The target is a bacterial DUF6504 domain-containing protein. Its binding site centres on a beta strand in which charged and hydrophobic side chains are interspersed, and the starting design was a 67-residue minibinder that paired with this strand.

Target sequence: MAEFIDEEVDVHLAGEPGPPGAFIWRGTVYEIVEILEVRRVLDLRTAWWRRRHRDYYVVRTDSGETFELYHHRGPGKRYWVLYRKLGA

Starting binder sequence: MSAADALRIMLDAAADFYGGDLSRARFEFEERDGTFYLTIRTPEGITITQRLDPRGILEIRLRPDHQ

In silico complex, binder last:
């Protein structure tokens, strides 16, 4: 069961460069204790300079919750989205 | 797109995504109904799977250890 959120969030990396280590959602800090899956999605029919570059992370937080975030790396500004909350 | 071109693109994308050593990995490549699949298994137990559909959408997935 998934609850879609689709909200931009602030993410603190576990290093530089590094995976996401925490995110802030609606004033609460969620520490990421495990990364369960990483996905990258590329649209090869779009020219590389316009190609959407998004990395998706399925993470478990210190609250015991599971979320999916993505990092929009281009085109345009880079930002993170808390995409959905997953069951368990 | 030709299977050879698809394989080259998918291998390059996997290398960029993974960043580690793939020289000892096992590779399985398949085409079904216009979709290309590539599975890469490292000796350390990392599995990288890829799906390139007829629209040109490439999805690369990595899970640490099989789950």
């Amino acid at each position: 069961m998934a609850e879609f959120i689709d909200e931009e969030v602030d993410v603190h990396l576990a290093g530089e460069p590094g995976p996401p280590g925490a995110f802030i959602w609606r004033g609460t800090v969620y520490e990421i204790v495990e990364i369960l899956e990483v996905r990258r999605v590329l649209d090869l029919r779009t020219a590389w300079w316009r190609r959407r570059h998004r990395d998706y992370y399925v993470v478990r937080t210190d609250s015991g919750e599971t979320f999916e975030l993505y990092h929009h790396r281009g085109p345009g500004k880079r930002y993170w989205v808390l995409y959905r909350k997953l069951g368990a | 797109m030709s299977a050879a071109d698809a394989l080259r693109i998918m291998l390059d994308a996997a290398a960029d995504f993974y960043g580690g050593d793939l020289s000892r990995a096992r590779f399985e490549f398949e085409e079904r109904d216009g979709t290309f699949y590539l599975t890469i298994r490292t000796p350390e137990g990392i599995t990288i799977t890829q799906r390139l559909d007829p629209r040109g959408i490439l999805e690369i997935r990595l899970r640490p250890d099989h789950q």

All structures and binding outcomes described here were computed rather than measured.

In the starting complex, Gly56, Leu58, Ile60 and Leu62 of the binder's fourth strand formed backbone hydrogen bonds with target Leu44, Leu42, Arg40 and Val38, respectively. From the binder's first helix, Asp16 formed a salt bridge with target Arg40, and Phe17 rested against target Val38 and Arg40. Each round mutated the best design so far, called the parent sequence, and was judged against it.

## Round 1: R55N

For R55N, the model expected binding to hold. Binder Arg55, in the loop before the fourth strand, made a backbone hydrogen bond to target Arg45, whereas asparagine only grazed that residue. The loss apparently cost little, and the parent sequence was kept.

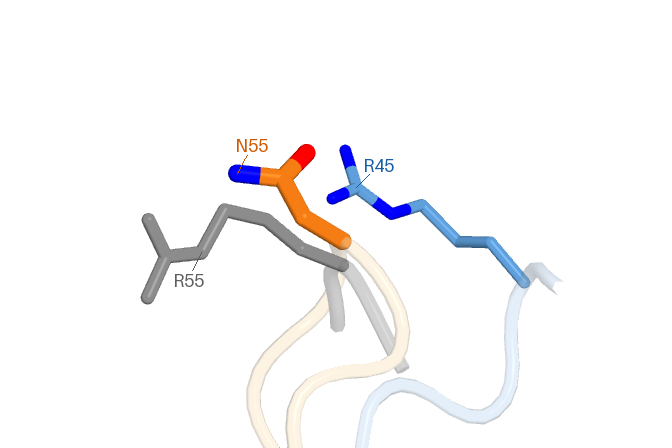
R55N near target Arg45, with the old side chain gray, the new one orange and target residues blue. Only one of the repeated predictions is pictured each time, with dashes for its possible hydrogen bonds; the text goes by what most predictions agree on, which may be fewer bonds.

## Round 2: R55D

Under R55D, the predicted interface became neither stronger nor weaker. Aspartate preserved the backbone bond to target Arg45, but a negative charge near that arginine brought no evident benefit and was not adopted.

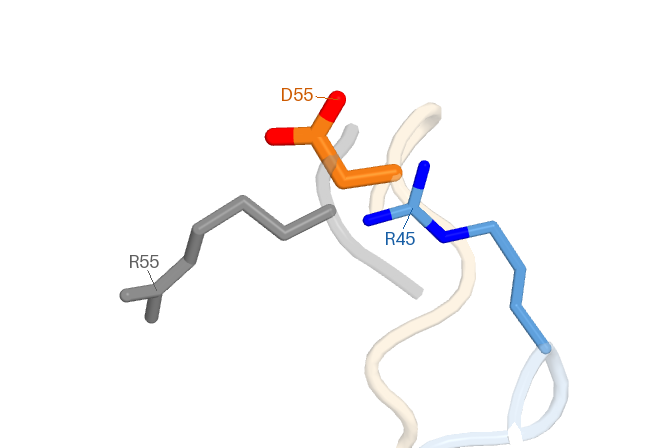
R55D beside target Arg45.

## Round 3: G56L

G56L, when placed in the parent sequence, shifted predicted binding very unfavorably. Binder Gly56 had paired with the backbone of target Leu44, and the variant could not be placed reliably on the target. Glycine fits spaces and backbone angles that other residues cannot, which may have mattered here. It was retained.

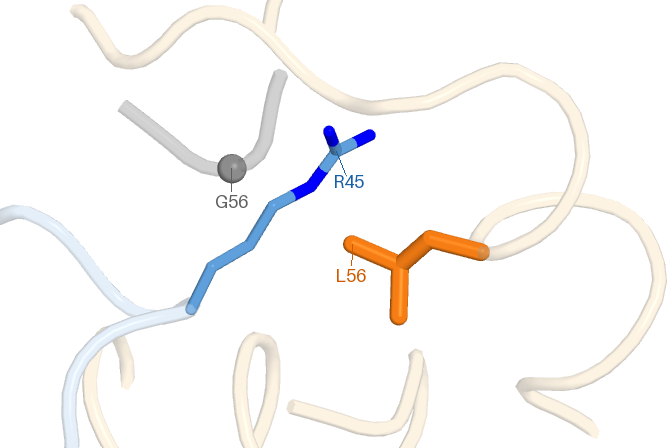
G56L laid onto the earlier design's pose, with target Arg45.

## Round 4: E59N/R63E

Judged against the parent sequence, the E59N/R63E variant's modelled hold was neither firmer nor looser. On the binder's fourth strand, Glu59 had lain against target Arg39 and Val41, forming a salt bridge with the former, while Arg63 touched target Glu37. Asn59 only brushed the target and Glu63 made no lasting contact. These losses did not explain the unchanged result, and neither mutation was kept.

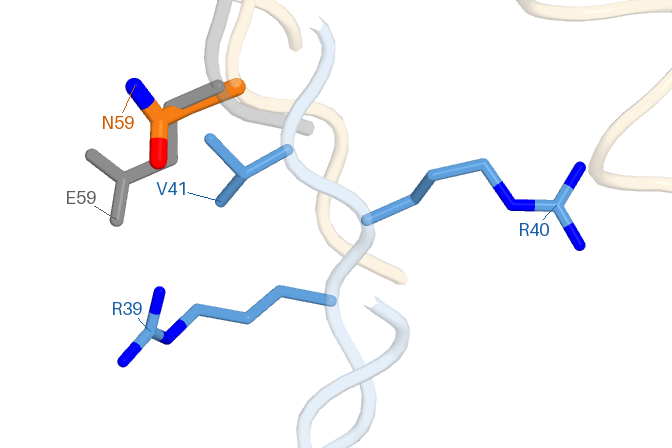
E59N with target Arg39, Arg40 and Val41.

## Round 5: R55K

Predicted affinity following R55K was maintained. Lysine kept both the positive charge and the backbone bond to target Arg45, and the parent sequence stood.

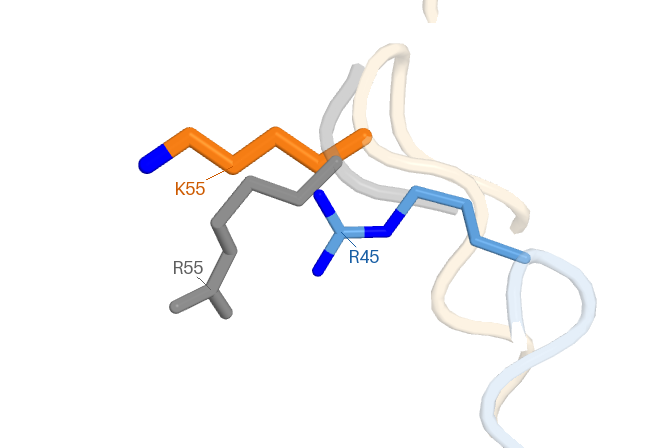
R55K next to target Arg45.

## Round 6: E59D

Under E59D, interaction with the target was predicted to be favored. The shorter aspartate kept the salt bridge to target Arg39 but gave up packing against Arg39 and Val41, while binder Phe17 gained contact with that arginine. With one fewer rotatable bond, aspartate may have paired its charge at a smaller cost in flexibility. E59D was carried forward.

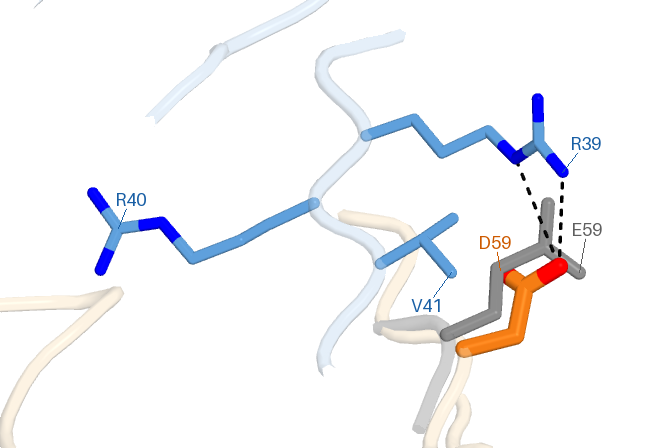
E59D with target Arg39, Arg40 and Val41.

## Round 7: R61E/L62Y

For R61E/L62Y, the model expected binding to fall. On the binder's fourth strand, Glu61 removed a positive charge near target Arg39 but put a negative one near target Glu37. Binder Tyr62 kept the backbone bond to target Val38 and added packing there, and binder Asp59 and Pro64 also gained contacts. The new repulsion may have outweighed these gains, though neither mutation was tested alone. Both were dropped.

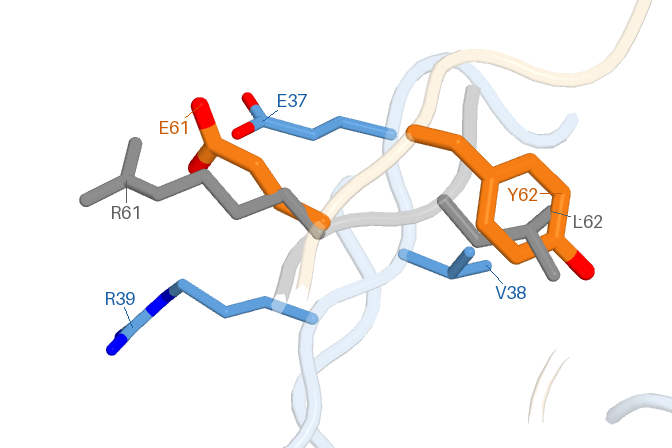
R61E/L62Y with target Glu37, Val38 and Arg39.

## Round 8: F17L/L62I

Under F17L/L62I, the predicted interface became stronger. In the binder's helix, Leu17 still covered target Val38 and Arg40 but lacked phenylalanine's contact with Arg39. Binder Ile62 preserved the backbone bond to target Val38. The two aliphatic side chains may have fitted better around that valine, but their contributions could not be separated. Both entered the parent sequence.

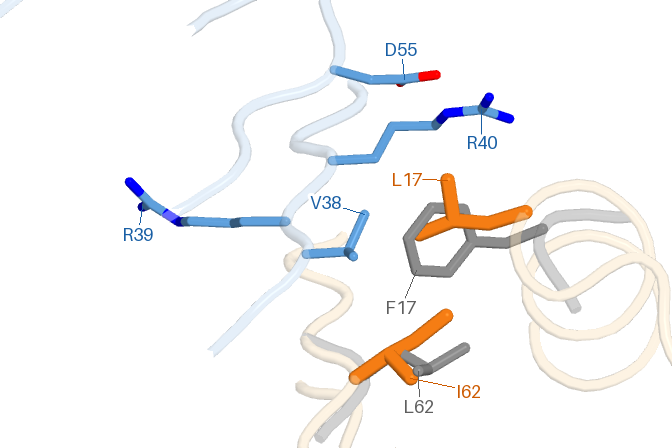
F17L/L62I with target Val38, Arg39, Arg40 and Asp55.

## Round 9: R55Q

R55Q left predicted binding where it was. Glutamine retained the loop's hydrogen bond to target Arg45, as might be expected of a bond made through the backbone. The parent sequence was unchanged.

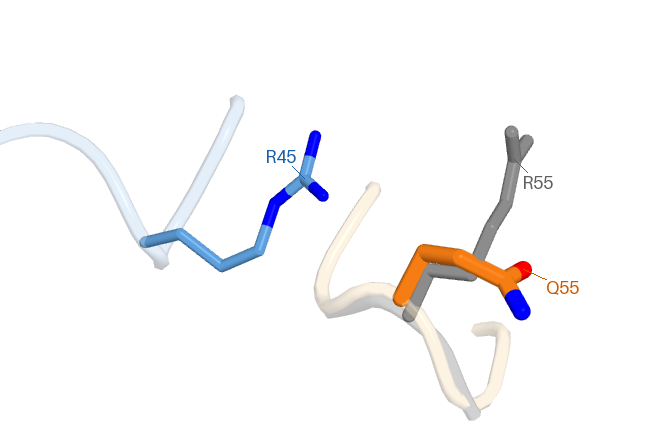
R55Q beside target Arg45.

## Round 10: G56Y/I60Y

Compared with the parent sequence, the G56Y/I60Y variant's modelled hold was far looser. Binder Gly56 and Ile60 had paired with target Leu44 and Arg40, and with two bulky rings in their place no dependable binding arrangement emerged. This echoed G56L, although Tyr60 may also have contributed. The pair was discarded.

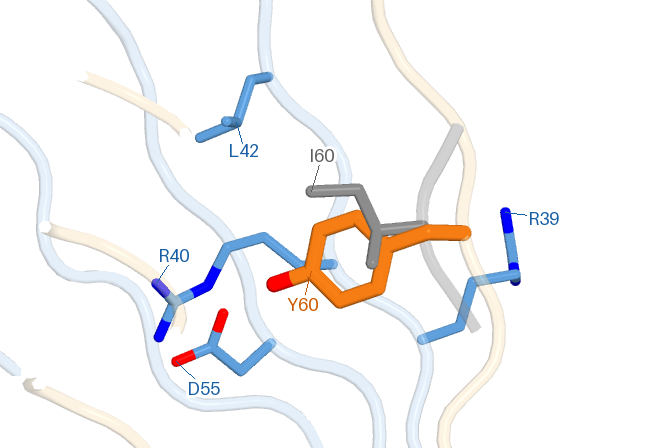
I60Y with target Arg39, Arg40, Leu42 and Asp55.

## Round 11: L17I/D59E

Predicted affinity following L17I/D59E decreased sharply. Binder Ile17 touched target Arg40 but no longer Val38, while binder Glu59 lay against target Arg39 and Val41 without aspartate's salt bridge. Losing hydrophobic contact and undoing E59D could both have hurt, and neither mutation was kept.

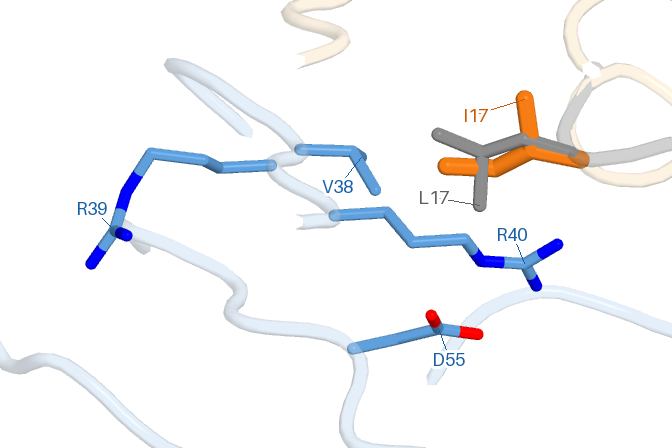
L17I with target Val38, Arg39, Arg40 and Asp55.

## Round 12: R63A

Under R63A, interaction was predicted to be disfavored. In this parent sequence, binder Arg63 formed a salt bridge with target Glu37. Alanine still touched that residue but could not pair with its charge, and a new backbone bond from binder Pro54 to target Arg45 did not compensate. Arg63 had lacked this bridge in round 4, perhaps explaining why its replacement was tolerated then. Arginine stayed.

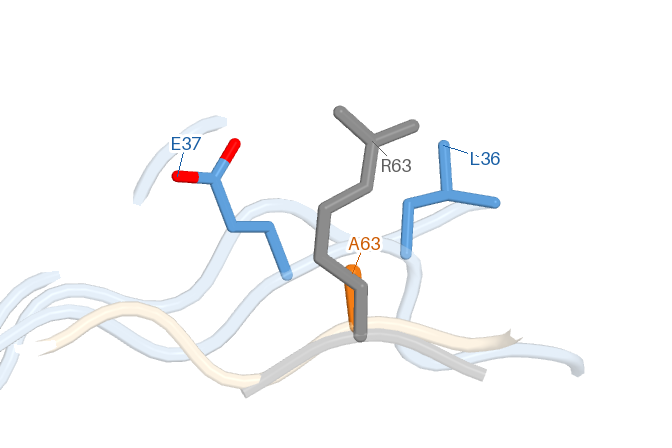
R63A with target Leu36 and Glu37.

## Round 13: L58F

For L58F, the model expected binding to fall steeply. Like leucine, phenylalanine at this binder strand position bonded to the backbone of target Leu42 and nestled against Leu42 and Leu44, so the contacts did not explain the drop. A rigid ring may have matched this hydrophobic patch less well. Leucine was retained.

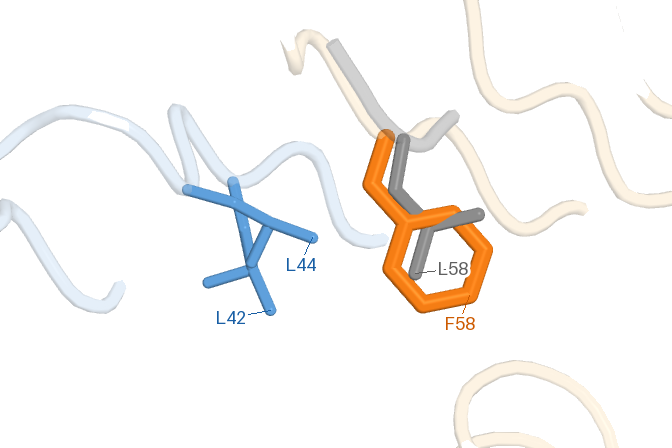
L58F with target Leu42 and Leu44.

## Round 14: L17V

Under L17V, the predicted interface became much weaker. Valine kept contact with target Arg40 but lost Val38, as isoleucine had. Both residues branch close to the backbone and suit helices less well than leucine, so reach and helix stability may each have suffered. The mutation was rejected.

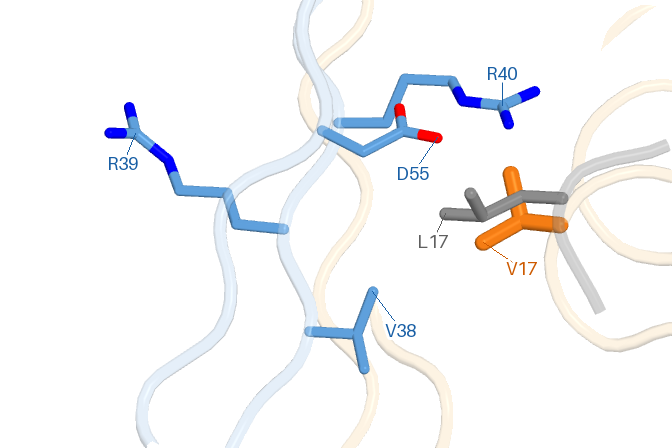
L17V with target Val38, Arg39, Arg40 and Asp55.

## Round 15: L17F/I62V

L17F/I62V, when placed in the parent sequence, shifted predicted binding very unfavorably. Binder Phe17 touched target Arg39 and Asp55 as well as Val38 and Arg40, and binder Val62 kept the backbone bond to target Val38. These broader contacts did not account for the result, and neither mutation could be singled out. Both were dropped.

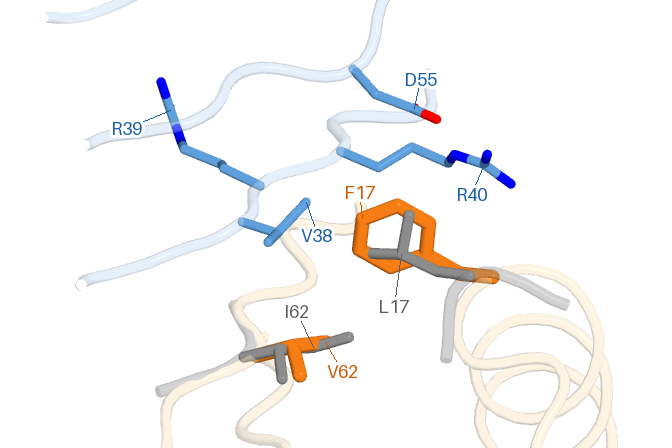
L17F/I62V with target Val38, Arg39, Arg40 and Asp55.

## Round 16: G19L

Judged against the parent sequence, the G19L variant's modelled hold was firmer. Binder Gly19, in the loop after the first helix, had made no persistent target contact. Leucine reached Gly18 and Pro19 in a target loop, probably burying additional nonpolar surface beyond the paired strands. G19L was carried forward.

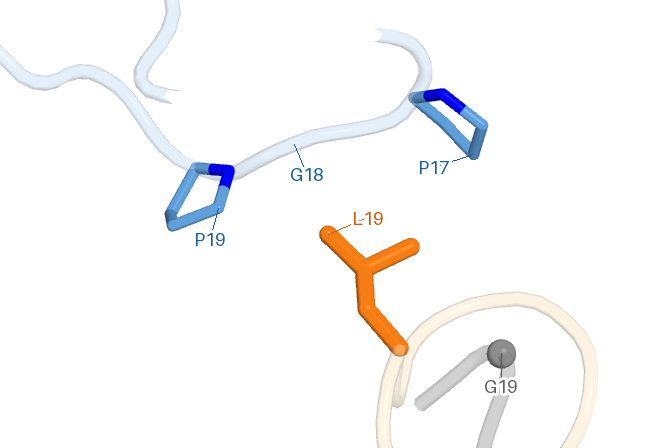
G19L with target Pro17, Gly18 and Pro19.

## Round 17: L17P/I62V

Predicted affinity following L17P/I62V decreased greatly. Binder Leu17 and Ile62 had both rested against target Val38, and the variant's position on the target was too uncertain to assign contacts. Proline lacks the amide hydrogen used in helical bonding and may have disrupted the helix, though the smaller Val62 could have shared the blame. Neither was adopted.

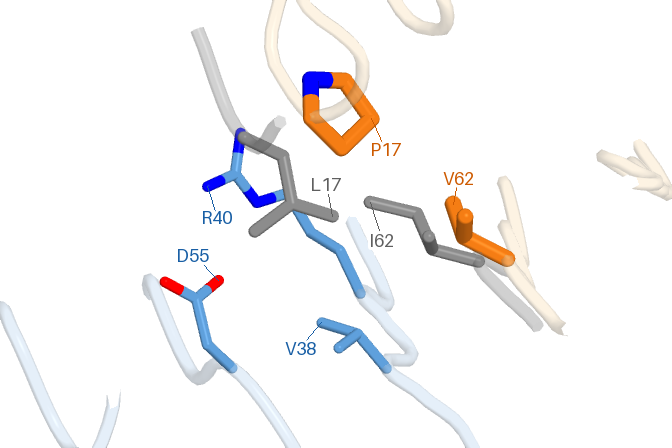
L17P/I62V with target Val38, Arg40 and Asp55.

## Round 18: L58H/R63F

Under L58H/R63F, interaction was predicted to be strongly disfavored. The binder's more polar His58 kept its backbone bond and its contact with target Leu44 but lost packing against Leu42. Binder Phe63 only skimmed target Leu36 and Glu37, forfeiting the salt bridge. Either loss could have mattered, despite new contacts from binder Leu17 to target Asp55 and binder Ile60 to target Arg40. The parent sequence stood.

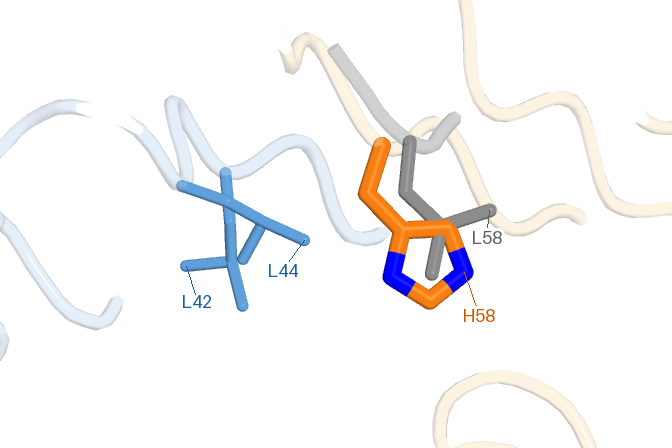
L58H with target Leu42 and Leu44.

## The final design and what the target favors

The best design came from round 16 and carried F17L/G19L/E59D/L62I. It was predicted to bind far better than the starting design, with a confidently modelled interface.

Final binder sequence: MSAADALRIMLDAAADLYLGDLSRARFEFEERDGTFYLTIRTPEGITITQRLDPRGILDIRIRPDHQ

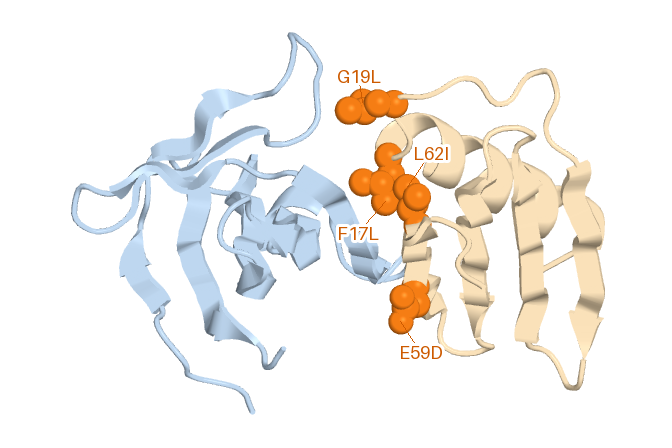
The final complex, with the target pale blue, the binder pale orange and side chains that differ from the start as orange spheres.

The predictions favored a binder strand whose positions 56, 58, 60 and 62 paired with the target backbone from Leu44 to Val38. Around that pairing they favored aliphatic side chains of specific shape: binder Leu58 against target Leu42 and Leu44, binder Leu17 and Ile62 around target Val38, and binder Leu19 against the target's Gly18 and Pro19. Complementary charges completed the interface, with binder Asp59 facing target Arg39, binder Arg63 facing target Glu37, and binder Asp16, which was never varied, facing target Arg40. Binder position 55 tolerated every polar or charged residue tried.

Within the binder, the predictions argued against bulk in place of Gly56, a ring at 58, valine at 17 and loss of the Arg63 salt bridge. Isoleucine or proline at 17, tyrosine at 60, glutamate at 61, and valine or tyrosine at 62 also appeared in poorer variants, though only alongside other mutations. Overall, the predictions favored intact strand pairing and well-fitted side chains over simply adding contacts.